# Side-chain recognition between a minibinder and a halobacterial acyl-CoA thioesterase

Target, an acyl-CoA thioesterase from Halobacteria (possibly one domain of it): MDHPDLHYESAVEVRYSDLDTFGHVNNAVYATLCEEARVDYFRDVFDLGVHDISFVVARMELDYRKAIPDVGDVTIAVGITGFGRTSFTMGYELRYGDDVVATAETVQVAVDEAGEPIEVPTEWRDQVAAARTRADDA

Starting minibinder, 68 residues: SKFRFTLIVFAFADDYQEYGERIARDFIRHFRERGERRGYRLIDPEVEIEPYNGLVRITIPFVLERIN

The site combines a target strand, running from Val56 to Tyr64, with a helical surface bearing Asn27, Ala28 and Glu35. The binder's first strand pairs with the target strand, its Thr6, Ile8 and Phe10 making backbone hydrogen bonds to the target's Ala58, Met60, Leu62 and Tyr64. The binder's first helix lies alongside, presenting Asp26, Phe27, His30, Arg34 and Arg38.

All structures and outcomes here are computed predictions, and none is a measurement. Each variant is built on and compared with the reference, the best design so far. All mutations are in the binder.

## 1. F12Y

With F12Y, predicted binding is essentially unchanged. Neither phenylalanine nor tyrosine makes lasting contact with the target from this loop position, so the added hydroxyl seems to have nothing to recognize. The starting design remains the reference.

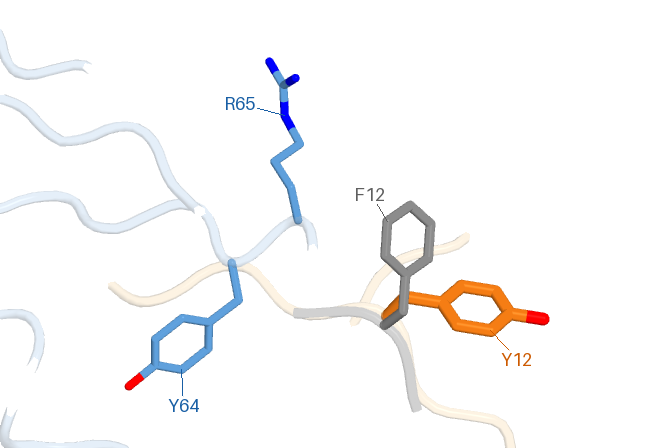
F12Y near the target's Tyr64 and Arg65, with the old side chain gray, the new one orange and target residues blue. Here and below, any dashes link polar atoms that lie close in one sampled model; the text follows the consensus of the predictions, so the two can differ.

## 2. F10R and E46K

The variant carrying F10R and E46K is expected to be a weaker binder and is set aside. The binder's Phe10 lies against the target's Glu61 and Asp63. Arginine could complement these acids, but here it sits near the target's Arg65, a like charge, and its backbone no longer bonds to Leu62 and Tyr64. The binder's Phe27 also loses Tyr64. Disturbed strand pairing is a plausible cause, though loop position 46, away from the target, may contribute.

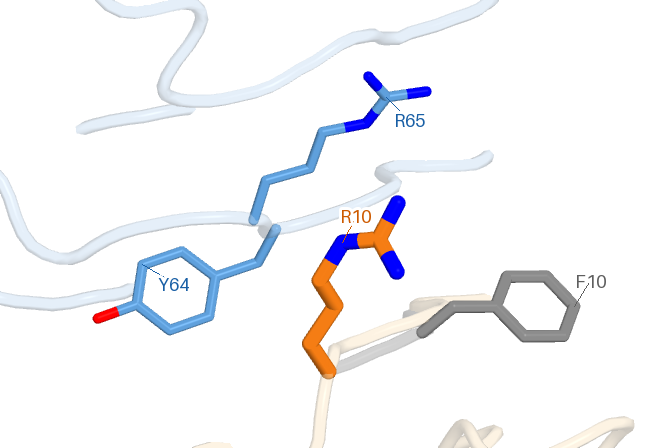
F10R with the target's Tyr64 and Arg65, the old binder superimposed on the new pose.

## 3. F5Y and D26H

When F5Y is combined with D26H, the modelled interface deteriorates, and the reference stands. In the reference, Phe5 rests on the target's Val57 and Met60, and Asp26 hydrogen-bonds to its Asn27. The variant cannot be placed reliably, so its contacts are unknown. Either a hydroxyl on a nonpolar patch or the loss of the aspartate could be responsible.

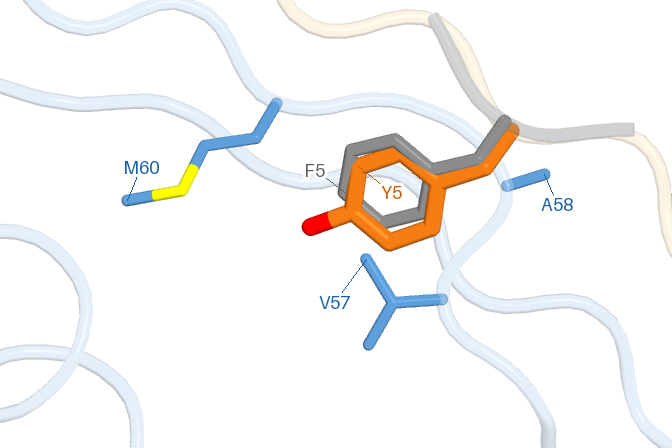
F5Y with the target's Val57, Ala58 and Met60.

## 4. F5M and Y16I

F5M with Y16I is expected to give a much stronger binder, and this variant becomes the reference. Met5 keeps the contact with the target's Val57 and meets Ala58 in place of Met60. The binder's Ser1 gains a hydrogen bond to the backbone of the target's Ala114, and its Asp26 settles against Asn27. A flexible thioether may fit here better than a rigid ring. However, helix position 16, though out of contact before and after, could share the credit.

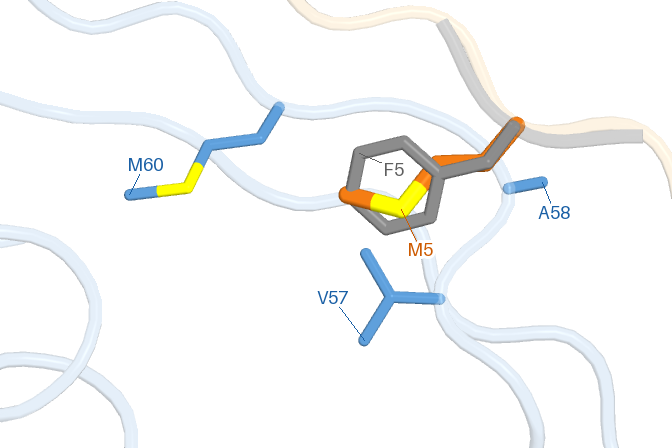
F5M with the target's Val57, Ala58 and Met60.

## 5. L7V

The modelled interface improves with L7V, which is carried forward. The binder's Leu7 leans on the target's Met60, whereas the shorter valine only grazes it, so added contact cannot explain the gain. Valine's β-branched side chain favors an extended backbone and may steady the pairing strand.

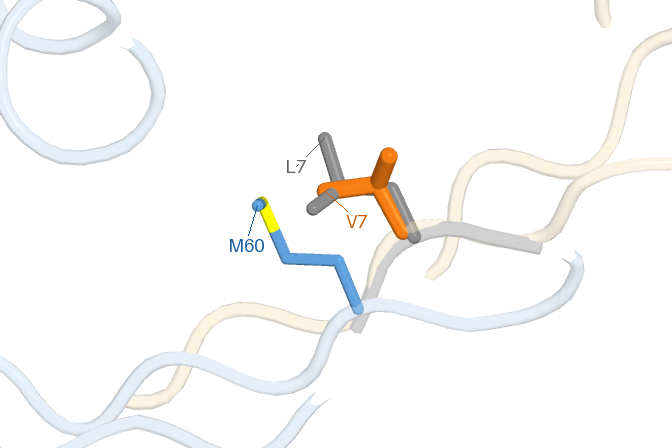
L7V beside the target's Met60.

## 6. K2R

K2R leaves predicted binding about where it was and is not adopted. The exchange preserves a positive charge near the start of the binder's first strand, where neither side chain engages the target persistently.

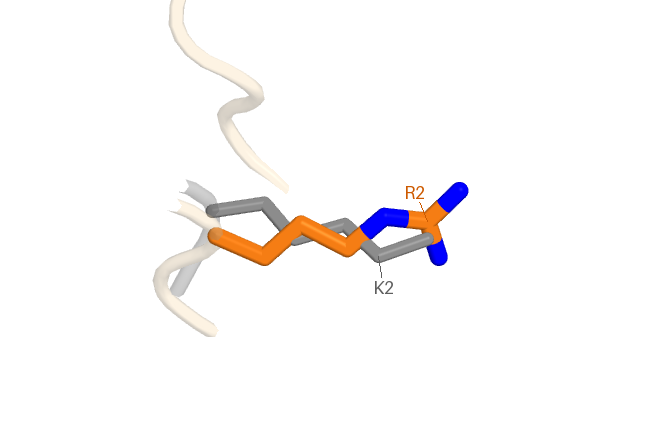
K2R, with no target residue close enough to be drawn.

## 7. F27Y and R34L

Together, F27Y and R34L yield what is expected to be a weaker binder, so neither is kept. The binder's Tyr27 retains the ring's contacts with the target's Asn27, Ala28 and Leu62, and hydrogen-bonds to Tyr64 and the Asn27 backbone. Its His30 also bonds to the target's Thr32. Leu34, however, cannot form arginine's salt bridge with the target's Glu35. The new hydrogen bonds may not repay that loss, or the hydroxyl may itself be costly to bury.

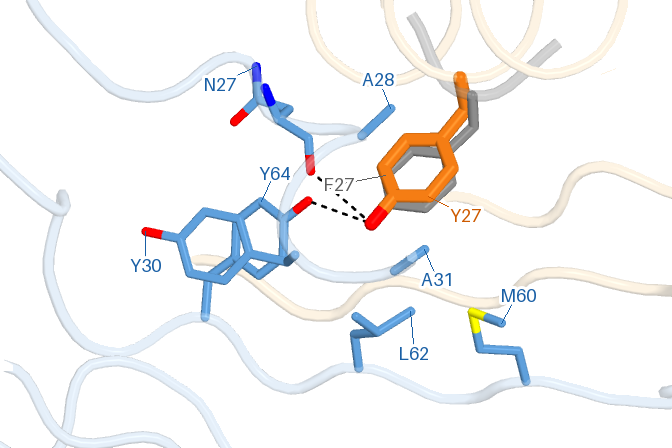
F27Y among target residues including Asn27, Ala28, Leu62 and Tyr64.

## 8. R4H and F10R

On introducing R4H and F10R, the modelled interface deteriorates sharply, and the reference is retained. This time Arg10 keeps the backbone pairing and forms salt bridges with the target's Glu61 and Asp63. Position 4 merely brushes the target's Ala58 as either residue. The binder's Arg38 loses its bridge to Glu35, while its Met5, His30 and Phe31 gain contacts. These changes do not readily account for so large a decline.

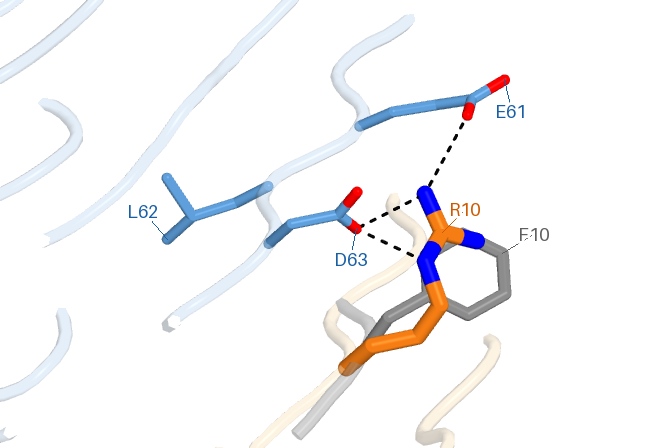
F10R with the target's Glu61, Leu62 and Asp63.

## 9. F10T and D26T

A much weaker binder is expected from F10T and D26T, and both are discarded. Thr10 preserves the backbone bonds and hydrogen-bonds to the target's Asp63, but gives up the ring's packing. Thr26 touches the target's Ala28 instead of bonding to Asn27. The binder's Ile23 also leaves Asn27, and its Val9 leaves Leu62. A loosened hold around Asn27 is one possible cause, although the two mutations cannot be separated.

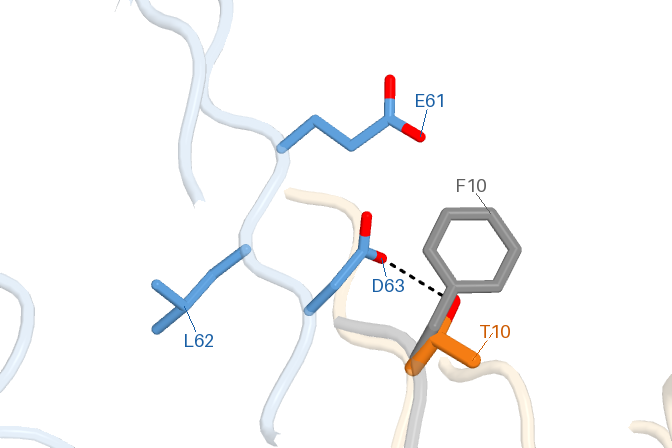
F10T with the target's Glu61, Leu62 and Asp63.

## 10. R4D and F10R

Pairing R4D with F10R makes the modelled interface deteriorate greatly, leaving the reference in place. Arg10 again bridges the target's Glu61 and Asp63, and Asp4 hardly reaches Ala58. The binder's N-terminal residues gain contacts with the target's Ala58, Val111 and Gly115, but its Phe27 loses Tyr64. Every Arg10 variant has fared poorly, which suggests that charge complementarity is insufficient here, though each carries a second mutation.

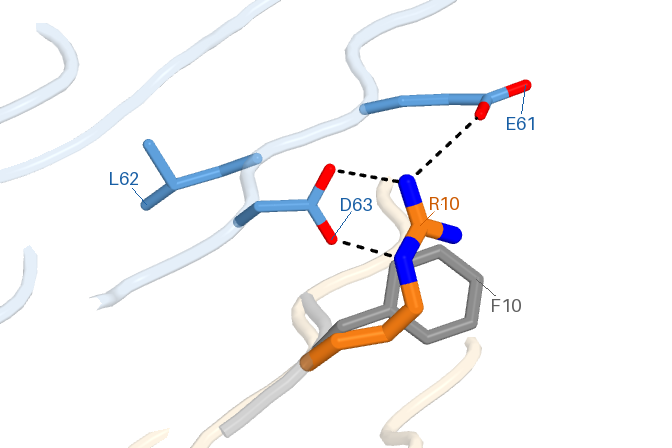
F10R beside the target's Glu61, Leu62 and Asp63.

## 11. E18A and V56A

The E18A and V56A variant is expected to be a stronger binder and takes over as the reference. Position 18 lies in the binder's first helix and position 56 in its fourth strand. Neither has a sustained target contact before or after, so contacts offer no explanation. An effect on the binder's own fold is possible, since alanine suits helices, but neither mutation is tested alone.

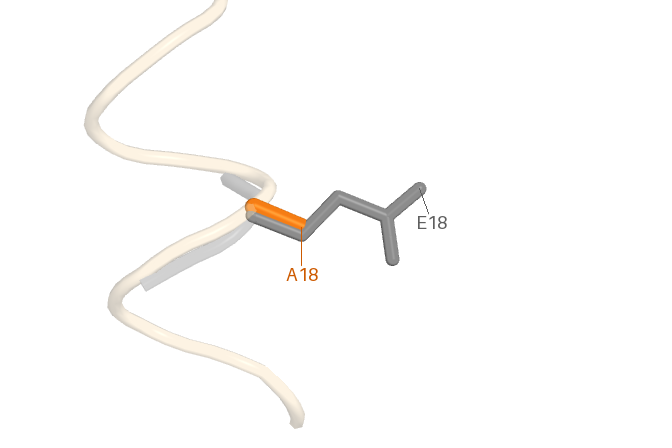
E18A, with no target residue near enough to be drawn.

## 12. S1V and F3H

S1V and F3H make no appreciable difference to predicted binding, and the reference stays. Val1 lacks serine's hydrogen bond to the backbone of the target's Ala114. His3 covers the target's Val56, as phenylalanine does, and also reaches Gly115. This end of the binder appears tolerant, unless the two effects cancel.

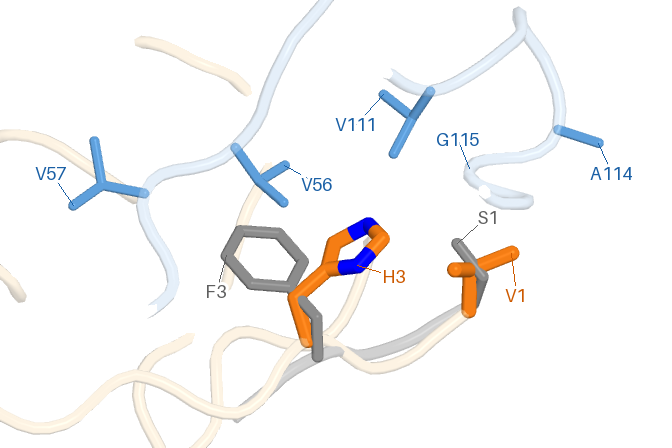
S1V and F3H with the target's Val56, Val57, Val111, Ala114 and Gly115.

## 13. F10I and R34F

With F10I and R34F, the modelled interface deteriorates, and the pair is dropped. Ile10 maintains the backbone pairing but no longer lies against the target's Asp63. Phe34 scarcely meets the target's Glu35, whose salt bridges with the binder's Arg34 and Arg38 both disappear. Both mutations put hydrocarbon opposite carboxylates, a likely mismatch. As in variant 7, losing Arg34 accompanies a decline.

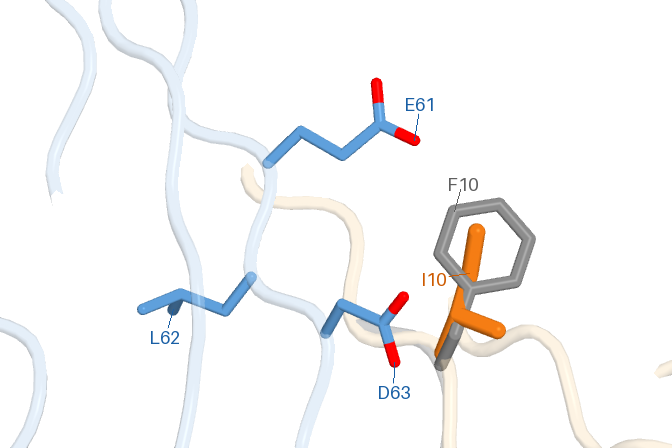
F10I with the target's Glu61, Leu62 and Asp63.

## 14. D26S

D26S alone is expected to make a weaker binder and is not retained. The binder's Asp26 nestles against the target's Asn26 and Asn27 and hydrogen-bonds to the latter. Serine bonds only to the target's Asn26, and the binder's Val9 loses Leu62. This single mutation shows that aspartate is preferred to serine, perhaps for its reach and its strongly accepting carboxylate.

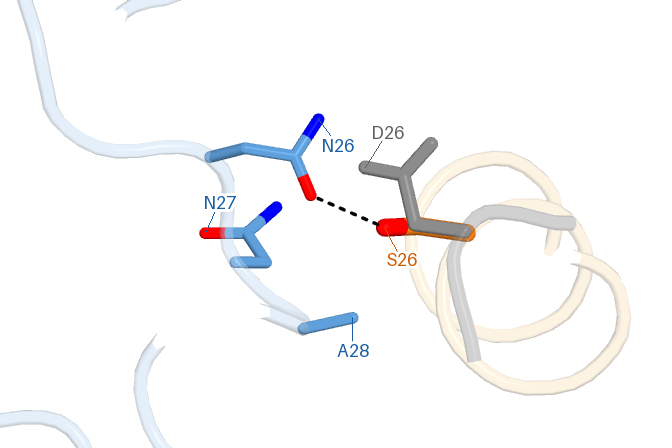
D26S with the target's Asn26, Asn27 and Ala28.

## 15. I8W and D26S

When I8W accompanies D26S, the modelled interface deteriorates severely, and the reference is unchanged. Trp8 keeps isoleucine's backbone bonds and its contact with the target's Glu61, and extends to Arg59. Ser26 bonds to the target's Asn26 and the Ala28 backbone, again missing Asn27. The binder's Ser1 and Val9 lose their holds on Ala114 and Leu62. The decline exceeds that of D26S alone, suggesting that the bulky indole adds a penalty.

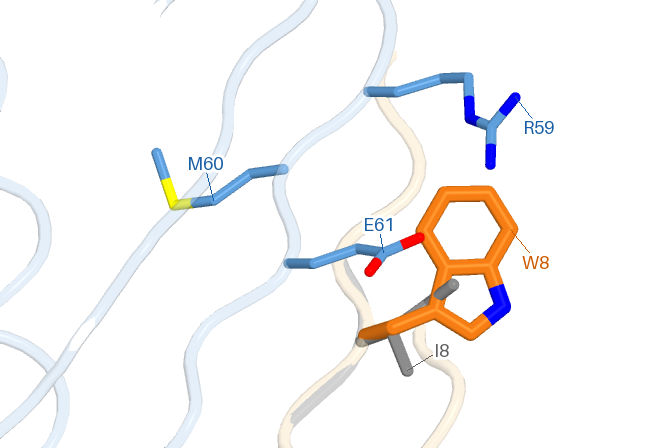
I8W with the target's Arg59, Met60 and Glu61.

## 16. I8W and D26N

I8W with D26N is expected to be a far weaker binder, and it too is set aside. The binder's new Asn26 preserves the bond and packing with the target's Asn27. Trp8 hydrogen-bonds to the target's Glu61, but its backbone now pairs with Leu62 and Tyr64 instead of Met60 and Leu62, a slip in register. The binder's Ser1, Val9 and Phe27 all lose contacts. Tryptophan is the likelier cause, although the lost charge at position 26 may matter.

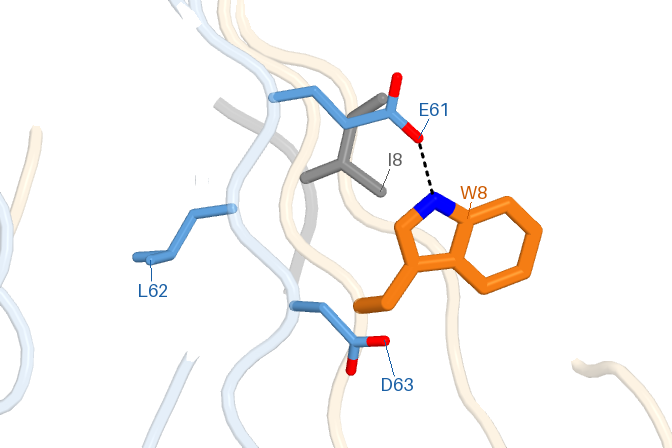
I8W with the target's Glu61, Leu62 and Asp63, the old binder superimposed on the new pose.

## 17. F10N and Y40F

With F10N and Y40F, the modelled interface improves, and both enter the reference. Asn10 keeps the backbone pairing and the packing against the target's Asp63, while hydrogen-bonding to both Glu61 and Asp63. The binder's Arg57 gains a salt bridge to Glu61, although it also nears the target's Arg59. A compact, neutral amide plausibly suits these acids. Position 40, in the binder's second strand, stays clear of the target but may help indirectly.

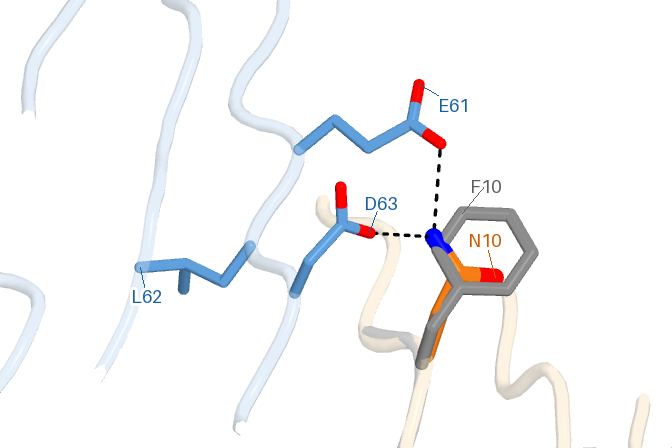
F10N with the target's Glu61, Leu62 and Asp63.

## 18. N10G and F27V

The combination of N10G and F27V is expected to be a much weaker binder and is not adopted. No dependable pose emerges. Glycine removes the amide that engages the target's Glu61 and Asp63 and makes the strand more flexible. Valine removes the ring that spans the target's Asn27, Ala28, Leu62 and Tyr64. Either loss could unseat the binder.

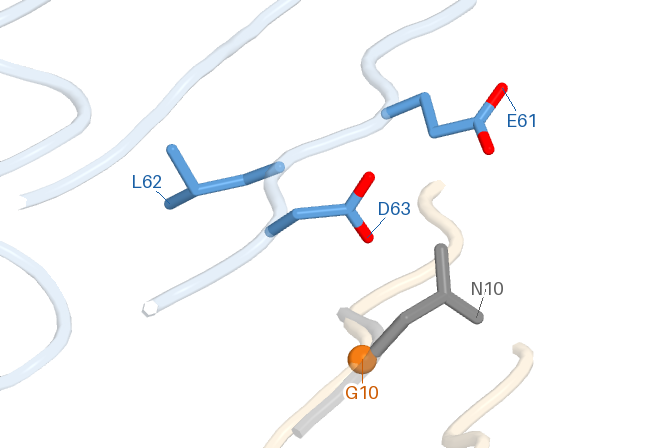
N10G with the target's Glu61, Leu62 and Asp63.

## The resulting design and what the target favors

The best design is variant 17, which carries F5M, L7V, F10N, Y16I, E18A, Y40F and V56A. Its interface is modelled with confidence, and it is expected to be a far stronger binder than the starting design.

Final sequence: SKFRMTVIVNAFADDIQAYGERIARDFIRHFRERGERRGFRLIDPEVEIEPYNGLARITIPFVLERIN

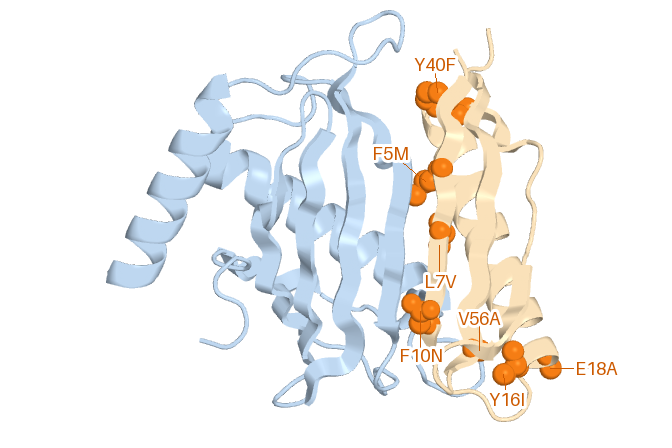
The whole final complex, with the target pale blue, the binder pale orange and side chains that differ from the start as orange spheres.

The predictions favor a binder strand held in register, with positions 6, 8 and 10 bonding to the target backbone from Ala58 to Tyr64. Its side chains are best kept modest: methionine at 5 against the target's Val57, valine at 7, isoleucine at 8 over Glu61, and asparagine at 10 facing Glu61 and Asp63. Among these, only Val7 is tested by a single mutation.

On the binder's helix, the predictions favor aspartate at 26 for the target's Asn27, phenylalanine at 27 between the target's helix and strand, and arginine at 34 opposite Glu35. The evidence for the last two comes from paired mutations. Binder positions 1, 2, 3 and 12 appear to tolerate the substitutions tried.

They disfavor serine at 26 and, with less certain attribution, tryptophan at 8, arginine or glycine at 10, and nonpolar residues at 34. Extra salt bridges and hydrogen bonds do not guarantee stronger predicted binding, whereas mutations away from the interface can improve it.